The target is a DUF4440 domain-containing protein from an unclassified Salinisphaera.

Target sequence: MMLPFDMVDSSLQGEMNHGPLEADMARLERTQGVVRRALSDRDEFRLVDAAPVTEDIAQARQSYRYLYECNGCEIDLGRAAGAELVLTGWVQKVSNLIININATLYDVQRGKAIAGASVDMRGNTDRTWRAAALYLVHHSLPANYHARQAARNEQR

Starting minibinder: QNYRVYQEDGLYYFISGKKVIIFDADDPGIYIDDDLDLVFVLDKDGTLYIKDKDMNLLRKYKR

Predicted complex (target, then binder):
Amino acid sequence: MMLPFDMVDSSLQGEMNHGPLEADMARLERTQGVVRRALSDRDEFRLVDAAPVTEDIAQARQSYRYLYECNGCEIDLGRAAGAELVLTGWVQKVSNLIININATLYDVQRGKAIAGASVDMRGNTDRTWRAAALYLVHHSLPANYHARQAARNEQR
Amino acid sequence: QNYRVYQEDGLYYFISGKKVIIFDADDPGIYIDDDLDLVFVLDKDGTLYIKDKDMNLLRKYKR
Repeated sequence: MMLPFDMVDSSLQGEMNHGPLEADMARLERTQGVVRRALSDRDEFRLVDAAPVTEDIAQARQSYRYLYECNGCEIDLGRAAGAELVLTGWVQKVSNLIININATLYDVQRGKAIAGASVDMRGNTDRTWRAAALYLVHHSLPANYHARQAARNEQR
Repeated sequence: QNYRVYQEDGLYYFISGKKVIIFDADDPGIYIDDDLDLVFVLDKDGTLYIKDKDMNLLRKYKR
């Protein structure tokens, strides 16, 4: 299951606007679509519909500023949706030049994070956000997931 | 420094271990990375220069 991505804007633009710019929030929505499609295209995942937990997600967003750091609500949401895995994510904007996209993959049954990744973007364009999202899903997350699985299997 | 750079679709991908940085060759700028002690300069022609913190050229990549 994929949770909605958070926009963490600590830039001067965000401060003066009293929150993220509409254009950056729109880009976040498009980028979430890229992540969702890329996850759906992978053979090792089947995307679980979050519709059953829509109200629970809304309630969590009232209780926490950001879903990606909701102190375990990602596990509770995953369990309620019948998911084995939950992906949280956020885009951090430090300036219009310095942005990163982040994700953490949680194992619902174990109640813990099993993989995380971050990709840095230099420049705030649709091309960099799309490329970073694709790299995150196709390369960074799988590599970190498989490295962790390999380490566990070597412990005999 | 153990890193690699590749290009695809007008983008540069800088990769050093788990660190990944994506530059748009059409978006010139100067970017400092204190963790790597590197300076990235992307010029108007889309050439990426990688320099040390003293601005000595280490590598360059043409579009």

Every structure and binding outcome here is a prediction from a modelled interface, not a measurement.

The binder's Y13, on strand 2, rests against the target's helical Y135. Suppose Y13L were present. Would this become a poorer binder? Yes, a poorer one by prediction, so the starting design remains the parent, the best so far. Leucine hardly reaches Y135, and the binder's G10 loses its backbone hydrogen bond to target R127. Either loss could contribute.

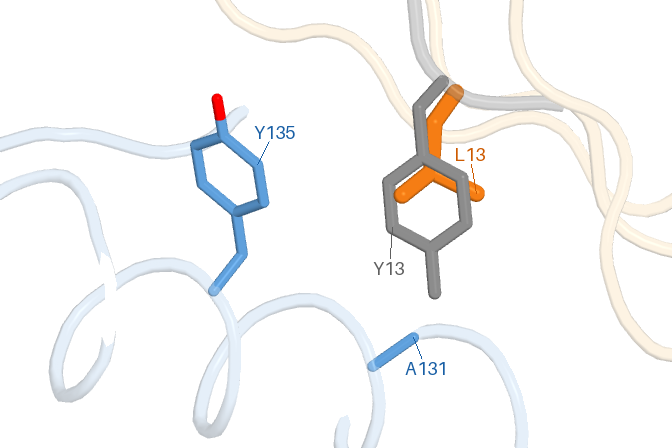
The Y13L swap near target A131 and Y135, with the old side chain gray, the new one orange and target residues blue. These views use one predicted model apiece and draw its polar contacts as dashes; the discussion ignores those that don't recur across predictions.

On binder strand 4, Y31 lies against the target's L97 and R122. Is there any binding benefit from Y31R? None: it is a predicted liability and is dropped. Arginine keeps the contact with R122 but gives up L97. It probably suits the spot less because it replaces a broad aromatic surface with a positive charge beside another arginine.

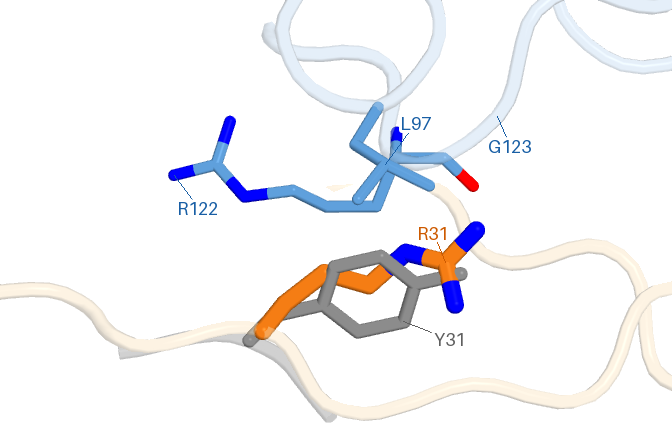
Y31R with target L97, R122 and G123.

The binder's L11, on strand 2, leans on target R127, while its loop residue D27 only grazes target G123, N124 and T125. What is the verdict on L11F/D27R? Highly detrimental in the prediction, and the parent stays. The variant has no reliably modelled placement on the target. A bulky ring or a reversed charge could be responsible, and this pair cannot separate them.

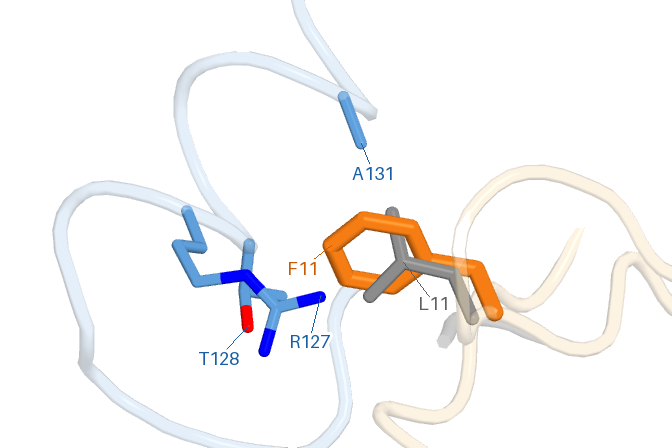
L11F with target R127, T128 and A131.

F23, on binder strand 3, sits against target R122. Would F23N make a poorer binder? Yes, the prediction is poorer, so phenylalanine stays. Asparagine still touches R122, but a small polar amide is probably a weak substitute for an aromatic face, which can interact favorably with arginine's flat, charged end.

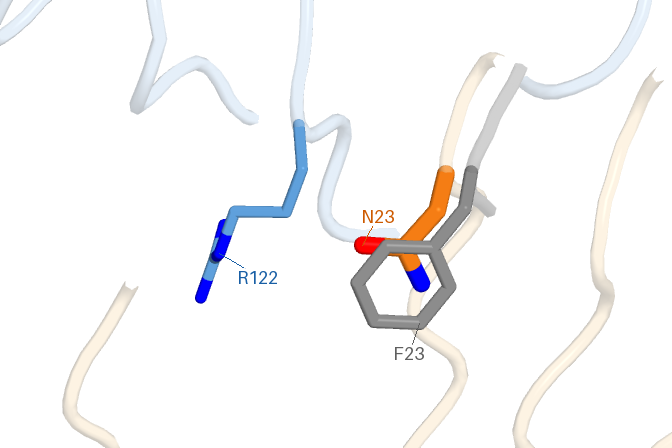
F23N beside target R122.

The binder's S16, on strand 2, makes no lasting contact with the target. Does S16A bring any benefit? No, it is a predicted liability and is left behind. Alanine makes no lasting contact either, so the interface contacts do not explain the result.

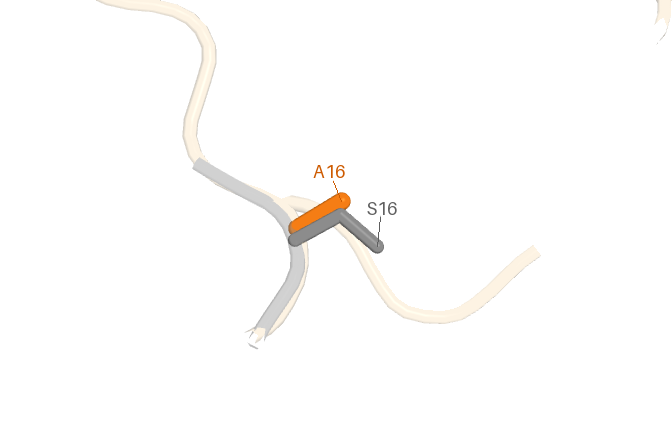
S16A, with no target residue near enough to be drawn.

Next door, the binder's I15 nestles against target Y135. How does I15L fare? It is neutral in the prediction, and the parent is unchanged. Leucine only brushes Y135, which suggests that close packing from this position is not essential.

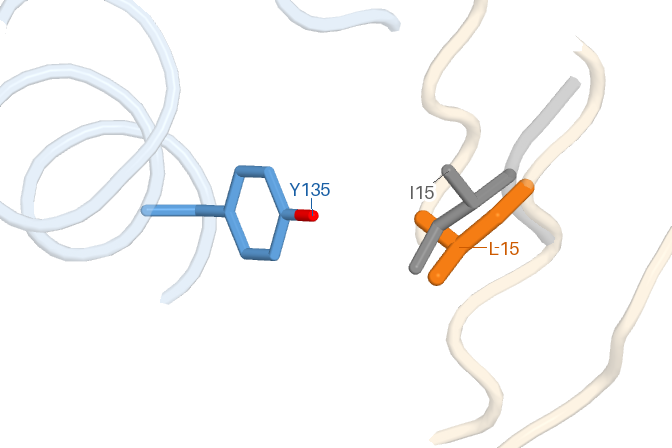
I15L beside target Y135.

Return to the binder's L11, which leans on target R127. Suppose L11Y were present alone. Would binding suffer? Yes, it is predicted to be far poorer, and the swap is discarded. As with the phenylalanine variant, no convincing bound arrangement emerges. Here the ring is the only change, so there is likely too little room for it against the target's helix.

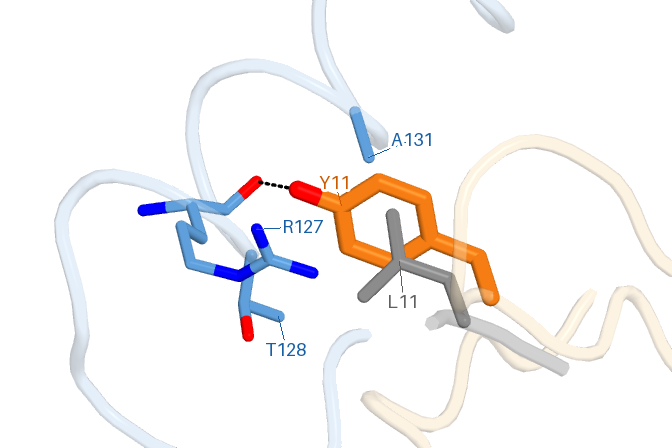
L11Y with target R127, T128 and A131.

The binder's loop residue D9 hydrogen-bonds through its backbone to target R127, and I21, on strand 3, touches target D120. Is anything gained from D9S/I21L? No, the pair is a predicted liability and is not kept. Serine preserves the backbone bond, leucine reaches R122 as well as D120, and the binder's D24 now packs against target T125. These contacts do not account for the decline, and neither swap can be singled out.

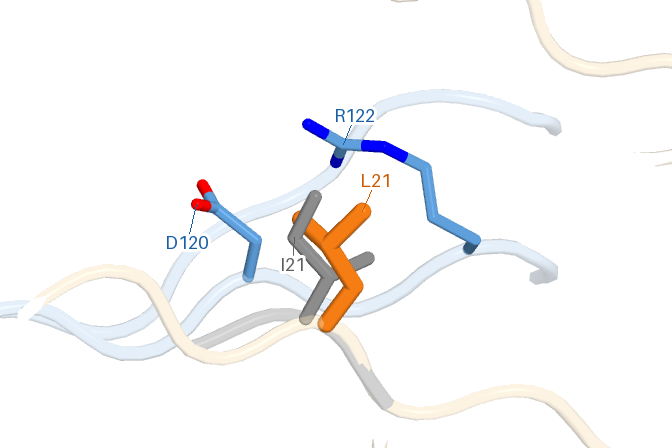
I21L with target D120 and R122.

Binder strand 3 pairs with a target strand: V20 makes backbone hydrogen bonding with D120, and I22 with D120 and R122. V20 also contacts target V119 and Y135, while I22 contacts V119, A131 and A132. What is the verdict on V20Y/I22W? Severely detrimental by prediction, so the parent stands. The model cannot settle on a bound position. Large rings plausibly crowd the space between the target's strand and helix, though either swap might be the main cause.

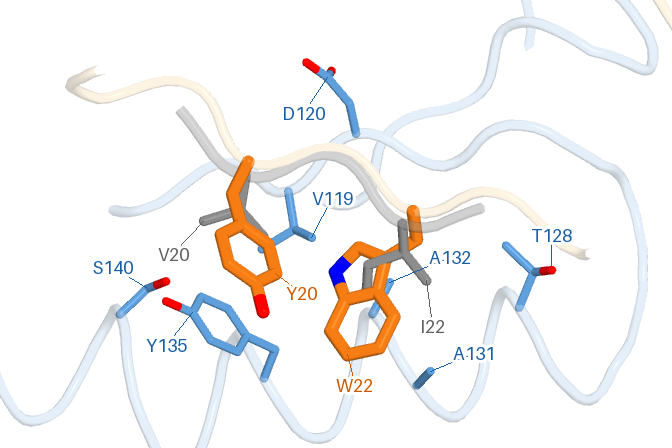
V20Y/I22W with target V119, D120, T128, A131, A132, Y135 and S140.

The binder's loop residue D26 forms a salt bridge with target R127. Would D26N weaken binding? No, it is predicted to be about as good as before, and is not adopted. The neutral amide scarcely meets R127, and the binder's D24 loses its hydrogen bond to target T125. D24 keeps its own salt bridge to R127, which may make the charge at 26 dispensable.

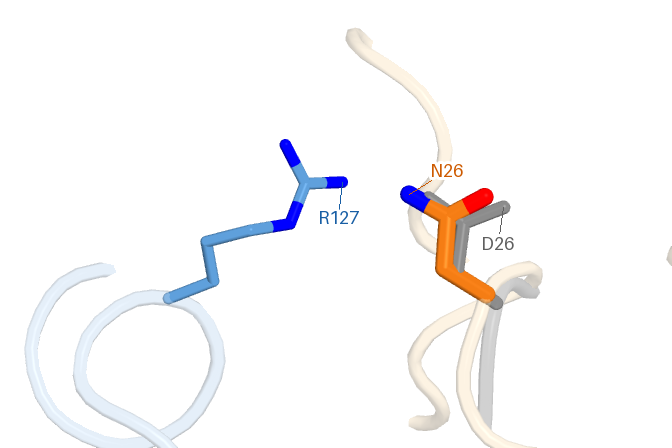
D26N beside target R127.

Consider again the binder's L11 against target R127. Is there any benefit from L11V? Yes, a predicted benefit, and this variant becomes the parent. Valine touches both R127 and A131. The binder's Y13 gains target A131, I22 trades A131 for T128, and D24 packs against T125, although D9 and G10 lose their backbone bonds to R127. A compact side chain that favors strands may let the binder settle better against the helix, consistent with the trouble rings met here.

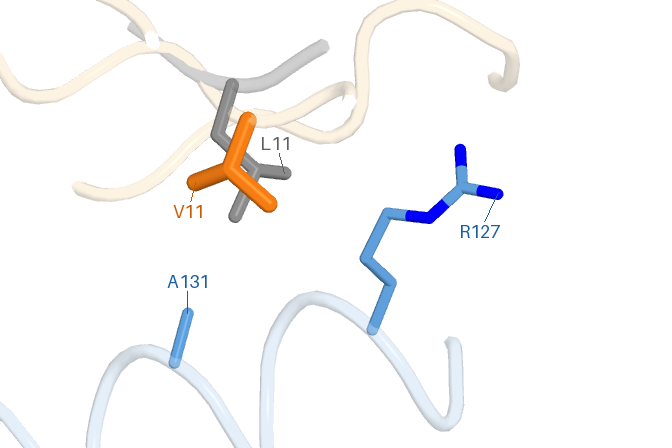
L11V with target R127 and A131.

In this parent, the binder's I22 contacts target V119, T128 and A132, while G29, on strand 4, has no steady partner. What is the verdict on I22V/G29I? Highly beneficial in the prediction, and both swaps pass into the new parent. V22 retains the backbone bonds to D120 and R122 and the contacts with T128 and A132, exchanging V119 for M121. I29 lies against target L97 and R122, and the binder's Y31 gains a hydrogen bond to R122. A better fit at 22 and added nonpolar surface at 29 could both help, but their shares are unknown.

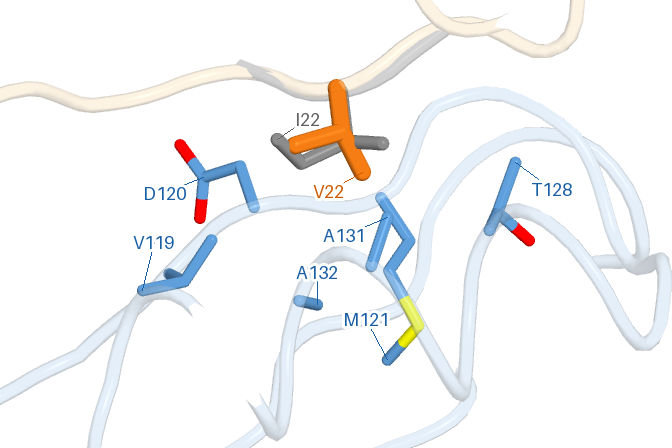
I22V with target V119, D120, M121, T128, A131 and A132.

The binder's K19, on strand 3, began with a salt bridge to target D120 but now only skims it, much as I30, on strand 4, skims target L97. Would K19Y/I30Q make a poorer binder? No, one about as good by prediction, so the parent is retained. Tyrosine finds no lasting partner and glutamine still grazes L97. Both positions seem peripheral.

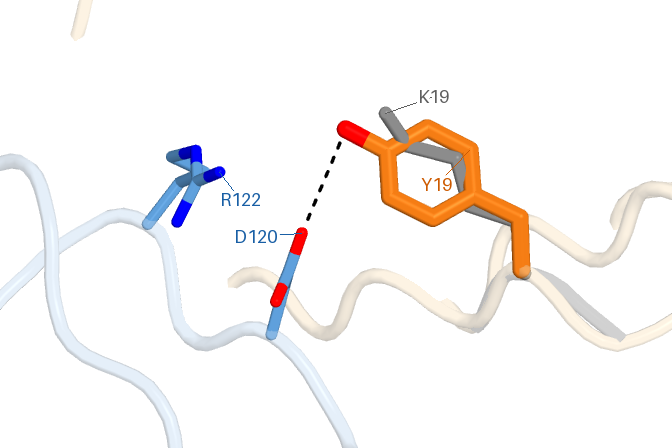
K19Y with target D120 and R122.

Y6, on binder strand 1, makes only glancing contact with target Y135. Does Y6F offer any benefit? No benefit and no harm are predicted, and the parent is kept. Phenylalanine makes the same faint contact, so the hydroxyl appears to add little.

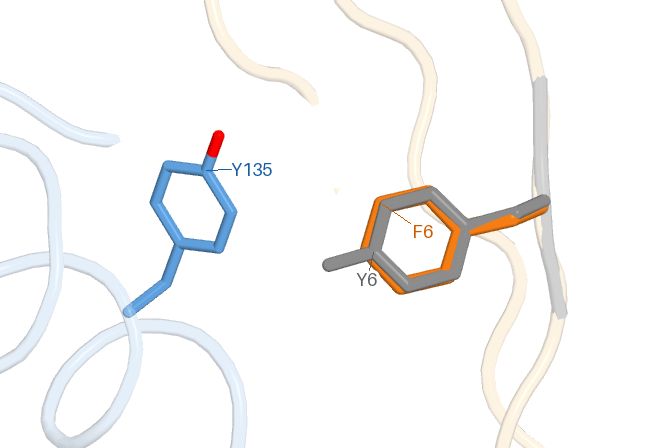
Y6F beside target Y135.

The binder's Y13 now touches both A131 and Y135 on the target. What should we make of Y13T? It is neutral in the prediction and is not carried forward. Threonine loses A131 but stays against Y135, which leucine scarcely reached. Keeping that contact may matter more than having a ring, although leucine was tried in a different parent.

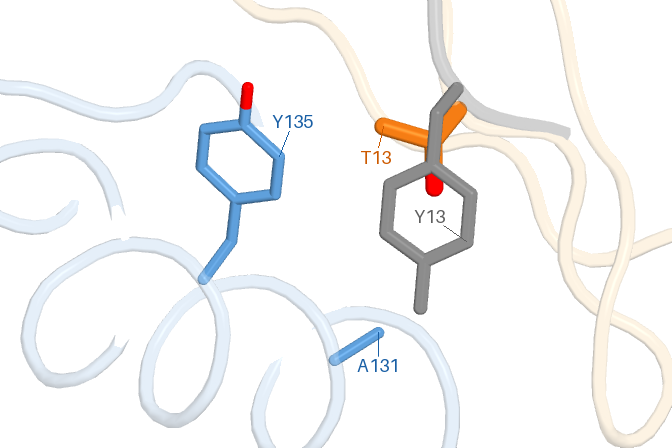
Y13T with target A131 and Y135.

The binder's Y31 now contacts target L97, I98 and R122 and hydrogen-bonds to R122. Suppose Y31W were present. Would binding weaken? No, it is expected to be about as good, and the parent stands. Tryptophan covers the same residues, though the hydrogen bond disappears and the binder's I29 loses R122. Alongside the arginine result, this suggests that aromatic surface matters more here than the hydroxyl.

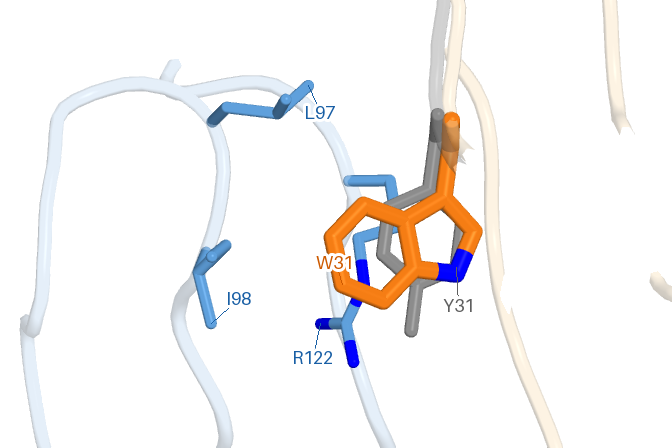
Y31W with target L97, I98 and R122.

The best design carries L11V/I22V/G29I and is predicted to bind far better than the start: QNYRVYQEDGVYYFISGKKVIVFDADDPIIYIDDDLDLVFVLDKDGTLYIKDKDMNLLRKYKR

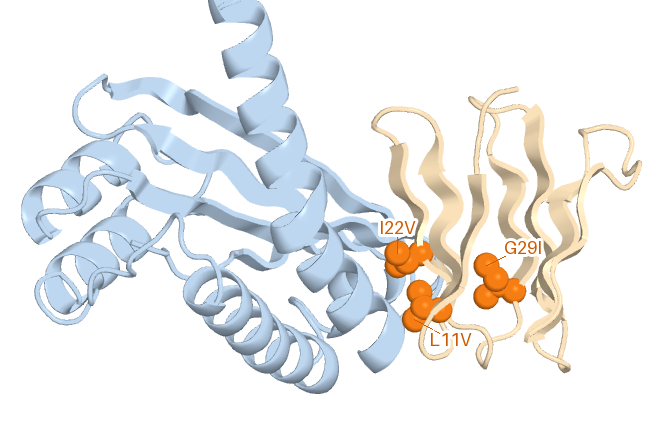
The final complex, with the target pale blue, the binder pale orange and side chains that differ from the start as orange spheres.

For this target, the predictions favor a binder strand that pairs with the backbone of D120 and R122, with compact nonpolar side chains facing the adjoining strand and helix. In the best design, valines at binder positions 11, 20 and 22 together cover the target's V119, M121, R127, T128, A131, A132 and Y135. Binder position 13 appears to need a side chain that stays against Y135, whether tyrosine or threonine.

Around target L97, I98 and R122, the predictions favor broad nonpolar surfaces from the binder: phenylalanine at 23, tyrosine or tryptophan at 31, and isoleucine at 29, whose gain came jointly with V22. The binder's D24 supplies polar contacts to target T125 and R127, while the charge at 26 looks optional.

The predictions argue against a ring at binder position 11, large rings at 20 and 22 together, leucine at 13, asparagine at 23 and arginine at 31. They also favor leaving S16 and the D9/I21 pair alone, for reasons the contacts do not reveal.